# Shaping a minibinder's interface with citrate synthase

The starting design is a helical minibinder of 94 residues, set against citrate synthase from Scalindua. Every structure and outcome described here is computed rather than measured.

Target sequence, possibly a single domain of the enzyme: MANTERLLSTSEILRVLDIPSYRLDYLFKSRKLKAEDFTTLDNGHRIYKKSDINKIREALFEVSSK

Starting binder: QLISQDDAMNIIYKVLSDALPDIDLLPPMDSFARKMERKGRPRGAERSLASVVRDFIEAQEEFFEEEGDEYGMTEEDYERIIAILRELLRRAEQ

Co-folded model of the target and the binder:
């Protein structure tokens, strides 16, 4: 494994970004975030790396600047 | 039953986005969130689903009139949104 970053759940991402879940859902549904760029566990839950926080934050900023 | 305002908005978004995949729902959702913030209603406020849906329906008339053209929302889109929200409200009040 080339990276040992701490893994984060969806709940942790929402807490760190301080956003409701519909904002994150929108980013995937609108394809601002691509599900294939993230890890999905066998139970269907998505997990994130700490570095993904910046990717998500940038996508949120792009949407809100309109 | 009381839930957080954020949880109620998540339910509204899920219901609308499942039924209307062709409509960009972020502008009306954001408009409502800003309106609630200006009224001093925190995102975690405990409210019934019905009360939040009622507020959302009211807010959509204003949004459609003032910003609908900017976001390309047709009268048909607005009517579809309102019809779904009224059914959600009816179910929430049972």
């Amino acid at each position: 494994m080339a990276n040992t970053e701490r893994l984060l759940s969806t709940s942790e991402i929402l807490r760190v970004l301080d956003i409701p879940s519909y904002r994150l859902d929108y980013l995937f549904k609108s394809r601002k975030l691509k599900a294939e760029d993230f890890t999905t566990l066998d139970n269907g839950h998505r997990i994130y790396k700490k570095s993904d926080i910046n990717k998500i934050r940038e996508a949120l900023f792009e949407v809100s600047s309109k | 039953q009381l839930i957080s305002q954020d949880d109620a908005m998540n339910i509204i978004y899920k219901v609308l986005s499942d039924a209307l995949p062709d409509i960009d729902l972020l502008p009306p959702m954001d408009s409502f969130a800003r309106k609630m913030e200006r009224k001093g209603r925190p995102r975690g406020a405990e409210r019934s689903l019905a009360s939040v849906v009622r507020d959302f329906i009211e807010a959509q008339e204003e949004f459609f009139e003032e910003e609908g053209d900017e976001y390309g929302m047709t009268e048909e889109d607005y009517e579809r949104i309102i019809a779904i929200l009224r059914e959600l409200l009816r179910r929430a009040e049972q």

The binder sits on a target helix and the loop leading into it. Along the binder's helix 1, D6 rests on target P20, M9 meets target Y22, and Y13 lies against target Y22 and Y26. Binder N10 hydrogen bonds to target S21 and the backbone of Y22, and binder S17 to target K29.

From the binder's next loop, D24 hydrogen bonds to target Y26. Helix 2 places L26 on target Y26, M29 on target Y22, and D30 in a salt bridge with target R23. In a later binder loop, R43 pairs with target D18 and leans on I19.

Each trial is compared with the reference, meaning the best design so far.

## Helix 2 and the loop before it

In trial 1, D30L in the binder is expected to lower affinity for the target. Leucine cannot replace the aspartate's salt bridge to target R23, and the variant has no reliable placement. Losing that charge pair is a plausible cause.

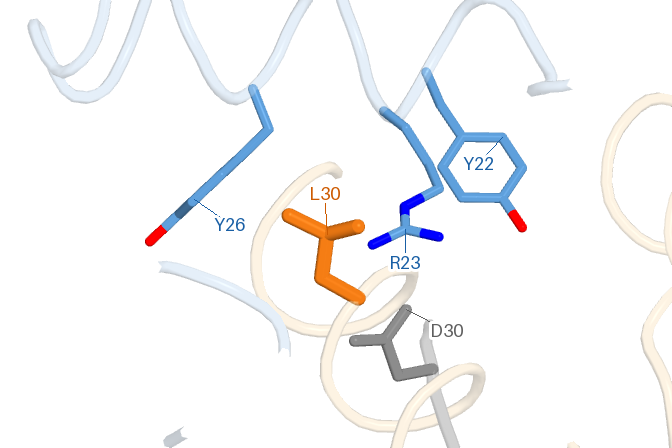
Binder change D30L, with the old side chain in gray, the new one in orange, and target Y22, R23 and Y26 in blue. Only one of the repeated predictions is pictured each time, with dashes for its possible hydrogen bonds; some don't hold up in repeat predictions, and the text doesn't count them.

Trial 2 combines D24R and M29F, and their predicted effect is reduced engagement. Arginine reverses the charge beside target Y26, while phenylalanine puts a rigid ring where flexible methionine meets target Y22. The modelled complex is too uncertain to show which matters.

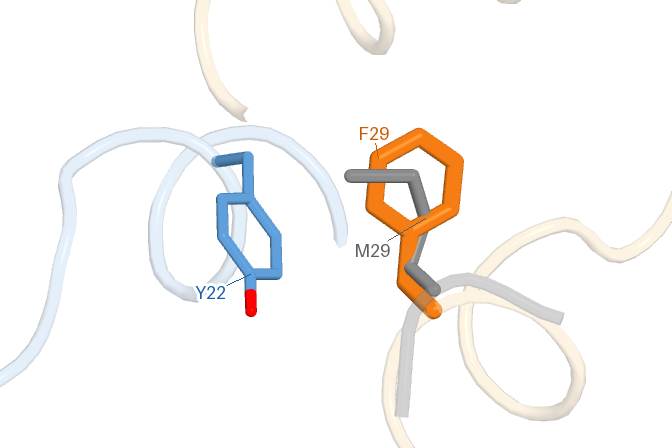
Binder change M29F beside target Y22.

For the binder carrying D24W, in trial 3, association is predicted to be less favorable than for the reference. A bulky ring replaces the carboxylate that bonds to target Y26, and no clear binding mode emerges. This suggests that the loop position suits a small hydrogen bond acceptor.

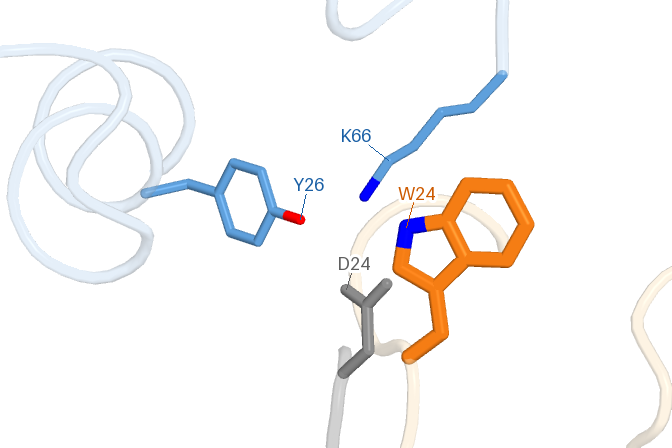
Binder change D24W with target Y26 and K66.

## Helix 1 and the surrounding surface

Trial 4 concerns Y13F and D69E: predicted binding improves greatly. Without its hydroxyl, the binder's ring still lies on target Y22 and Y26 and now also meets D25. Binder D6 gains hydrogen bonds to target S21, while binder N10 trades its bond to S21 for one to target D25. E69, in binder helix 3, makes no lasting contact, so the ring is the likelier cause, though the two are not tested apart. Both changes enter the reference.

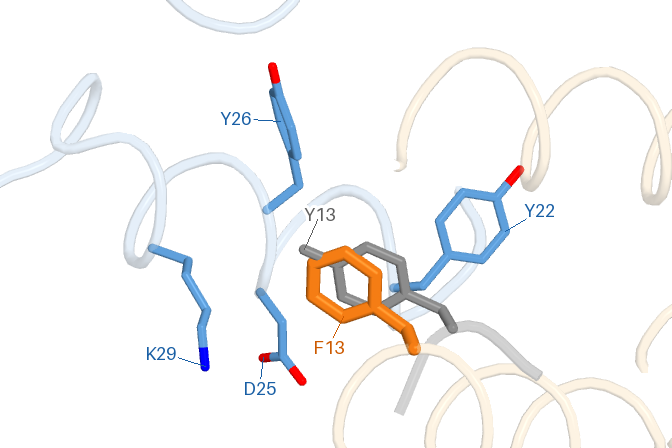
Binder change Y13F among target Y22, D25, Y26 and K29.

The S31A variant of trial 5, set against this new reference, is predicted to be a weaker binder. Neither residue at this helix 2 position holds onto the target, yet binder D6 loses its bonds to target S21, and binder K14 loses a salt bridge to target D25. The effect appears to be indirect.

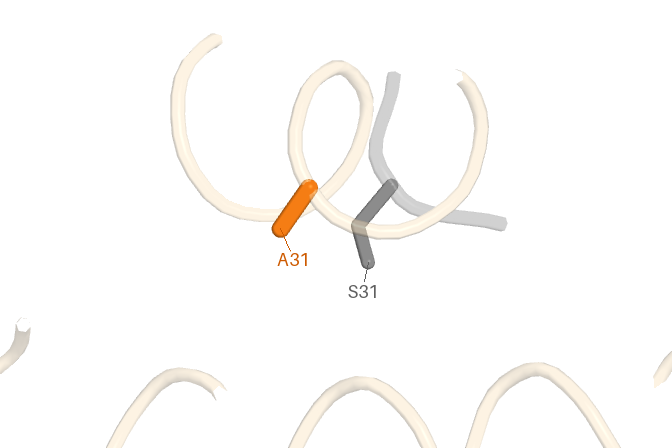
Binder change S31A, with no target residue near enough to draw.

In trial 6, M9R and D24E are expected to lower affinity sharply. Arginine brings charge to a nonpolar contact with target Y22, and glutamate lengthens the side chain that bonds to target Y26. Either could spoil the fit, and the variant cannot be placed with confidence.

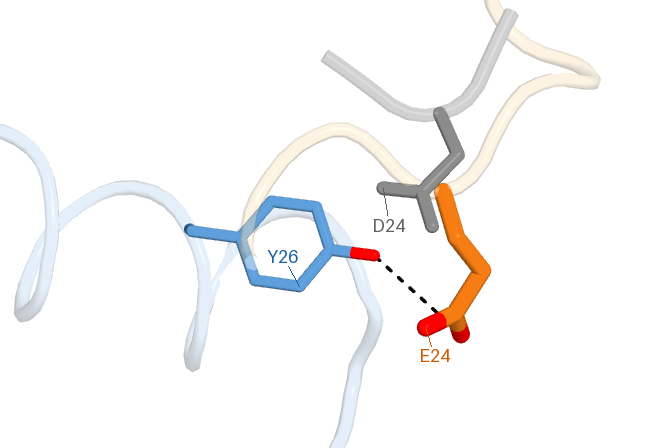
Binder change D24E beside target Y26.

Trial 7 makes K39E, with a computed drop in target engagement. This helix 2 position has no persistent contact with either charge. Elsewhere, binder D6 lets go of target S21, and binder N10 shifts from target D25 to S21. The contacts do not reveal how the charge reversal brings this about.

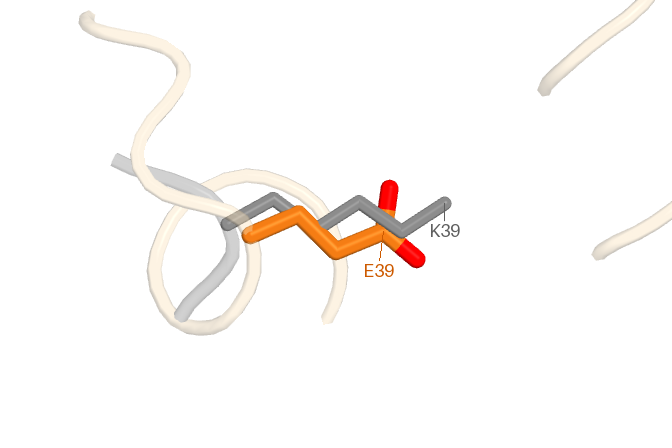
Binder change K39E, with the old binder laid onto the new pose and no target residue near enough to draw.

For the binder carrying F13W and S17N, in trial 8, modelled association is favored over the reference. Tryptophan keeps the contacts with target Y22, D25 and Y26 and extends to K29. Asparagine preserves serine's hydrogen bond to that lysine, and the backbone of binder P21 adds another. Fuller engagement of target K29 may explain the gain, though neither change can be credited alone. Binder D6 and N10 rearrange just as in trial 7, so that shift is a poor guide to outcome. Both changes are carried forward.

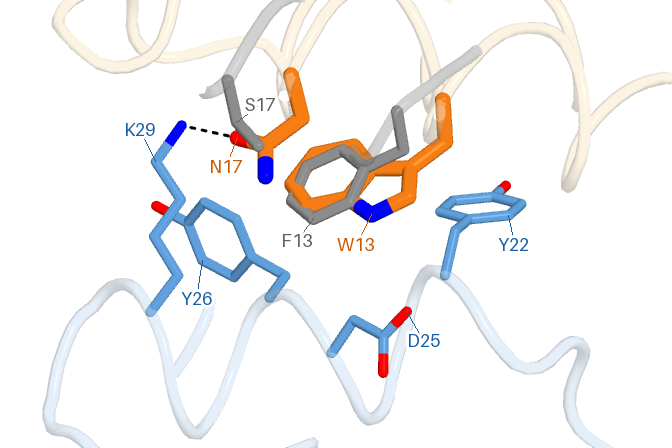
Binder changes F13W and S17N with target Y22, D25, Y26 and K29.

Trial 9 brings W13Y and E75R: predicted binding worsens greatly. Tyrosine offers less surface than the tryptophan spanning target Y22 to K29, and the variant finds no dependable pose. Binder E75, in helix 4, has no stable target contact to lose. That points toward the ring, in keeping with trial 4, but the charge reversal may contribute.

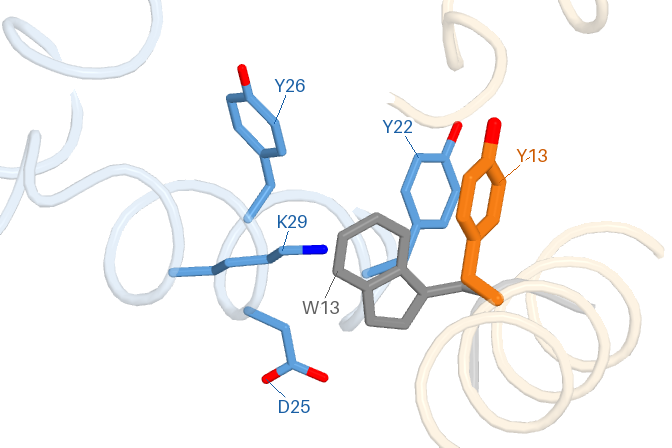
Binder change W13Y, laid onto the earlier design's pose, with target Y22, D25, Y26 and K29.

## Helix 2 and the loop after it

The P27S and M29L variant of trial 10 is predicted to be a far weaker binder than the reference. Leucine still meets target Y22, and binder position 27 has no regular partner before or after, so the contacts do not explain the loss. Leucine's branched shape or the removal of a rigid proline could be responsible.

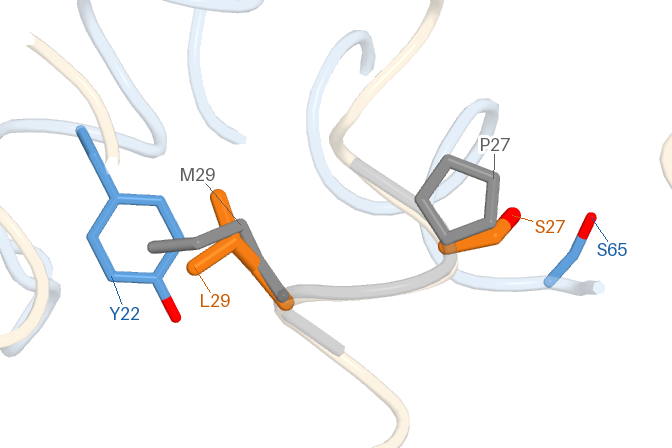
Binder changes M29L and P27S with target Y22 and S65.

In trial 11, R43S is expected to lower affinity substantially. The binder's arginine lies against target D18, pairs with its charge and hydrogen bonds to its backbone. Short, neutral serine keeps none of this. Because the change comes alone, it is good evidence that this loop contact anchors the modelled complex.

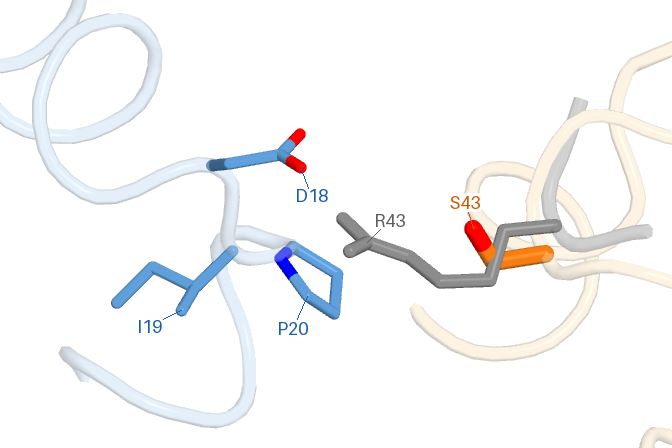
Binder change R43S with target D18, I19 and P20.

Trial 12 pairs D30N with E67F, and predicted engagement is much reduced. In the reference, binder D30 only grazes target Y22 and R23, while E67 in helix 3 has no sustained contact. The variant's placement is uncertain. As in trial 1, losing negative charge near target R23 may matter, but phenylalanine could also disturb the binder itself.

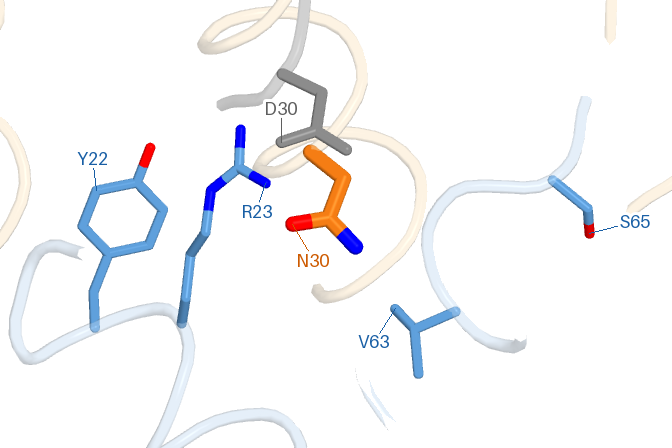
Binder change D30N with target Y22, R23, V63 and S65.

For the binder carrying L26G, in trial 13, association is predicted to be more favorable than for the reference. Leucine rests against target Y26 and V63, whereas glycine hardly reaches Y26. Binder N17 also stops lying against target K29, though their hydrogen bond remains. Lost contacts do not explain a gain, but removing bulk may let neighboring residues settle more comfortably. The change joins the reference.

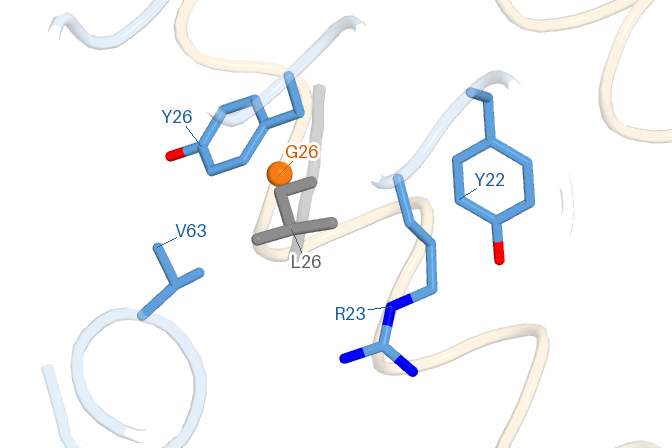
Binder change L26G with target Y22, R23, Y26 and V63.

Trial 14 examines R41K and I84E: predicted binding holds about level. Neither the binder's loop position 41 nor position 84 in helix 4 engages the target consistently, before or after, which may be why the pair is tolerated. The reference stays as it is.

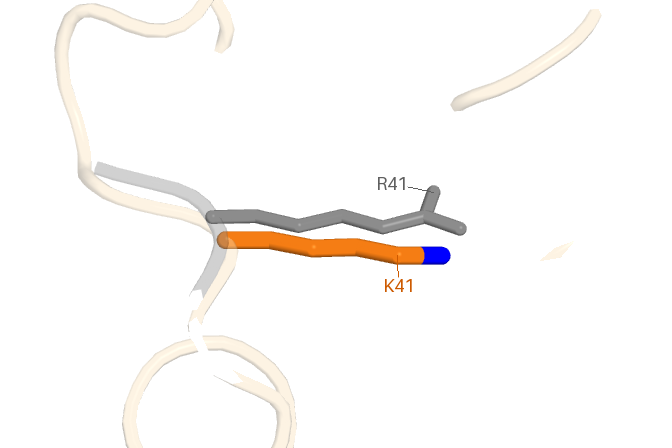
Binder change R41K, with no target residue near enough to draw.

The G26L and A33Y variant of trial 15 is predicted to bind far more weakly than the reference. Leucine returns beside target Y26, and a large ring replaces an alanine that just brushes target Y22. No convincing pose results. Since earlier designs dock with leucine present, crowding from the tyrosine probably adds to the cost of undoing trial 13.

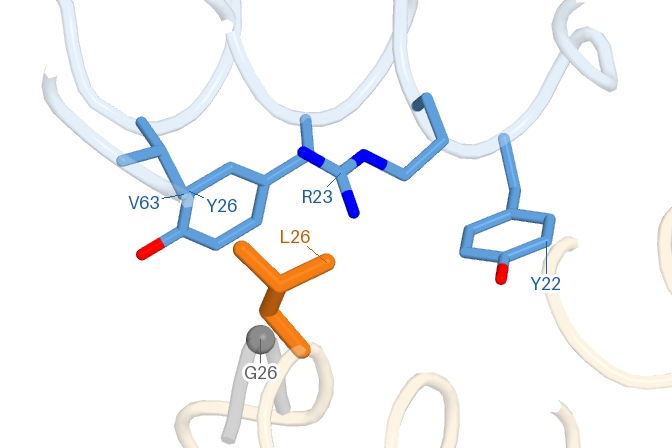
Binder change G26L with target Y22, R23, Y26 and V63.

In trial 16, M9A and R43Y are expected to lower affinity steeply. Alanine removes most of the side chain that meets target Y22, and tyrosine cannot form a salt bridge with target D18. The complex is not reliably modelled. Trial 11 suggests that losing the arginine could suffice, leaving the cost of M9A unknown.

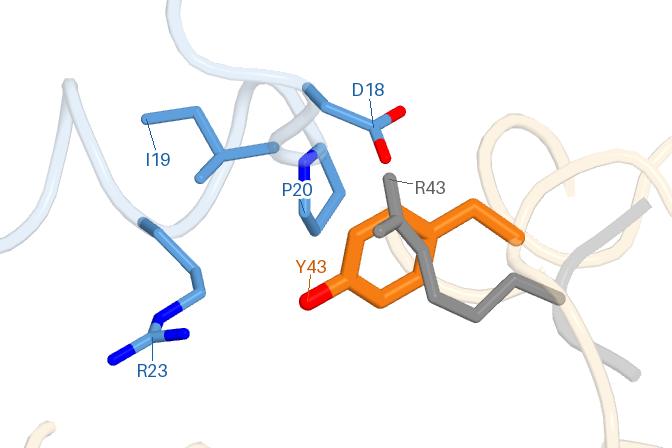
Binder change R43Y with target D18, I19, P20 and R23.

## The whole interface

The best design overall is the reference from trial 13, which differs from the start by Y13W, S17N, L26G and D69E. It is predicted to bind far better than the starting design, and its interface is modelled with confidence.

Final binder: QLISQDDAMNIIWKVLNDALPDIDLGPPMDSFARKMERKGRPRGAERSLASVVRDFIEAQEEFFEEEGEEYGMTEEDYERIIAILRELLRRAEQ

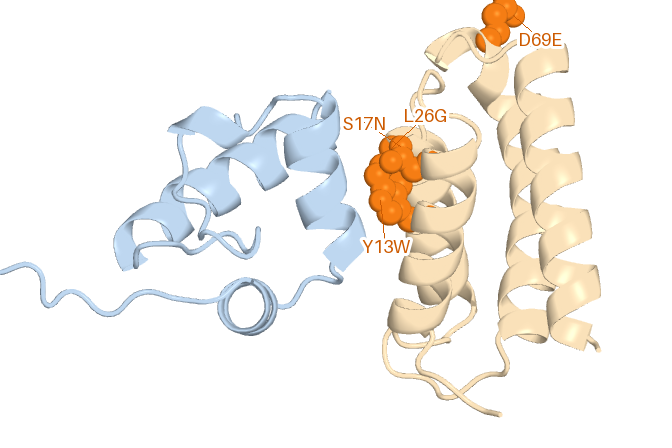
The final complex, with the target in pale blue, the binder in pale orange, and side chains that differ from the start as orange spheres.

The predictions favor a broad aromatic side chain at binder position 13, with tryptophan lying across target Y22, D25 and Y26. They also favor keeping flexible, nonpolar methionines at binder positions 9 and 29 against target Y22. The evidence at all three positions comes from paired changes.

Around this center, they favor arginine at binder position 43 for target D18, a short acidic side chain at 24 for target Y26, and aspartate at 30 near target R23. Binder N10 supplies hydrogen bonds to target S21 and Y22, while binder N17 and the P21 backbone hold target K29.

The models prefer glycine to leucine at binder position 26, and they argue against bulk at 24, probably also at 33, and against removing the charges at 30 and 43. They also favor leaving binder S31 and K39 in place, since even a change with no direct contact can lower predicted affinity.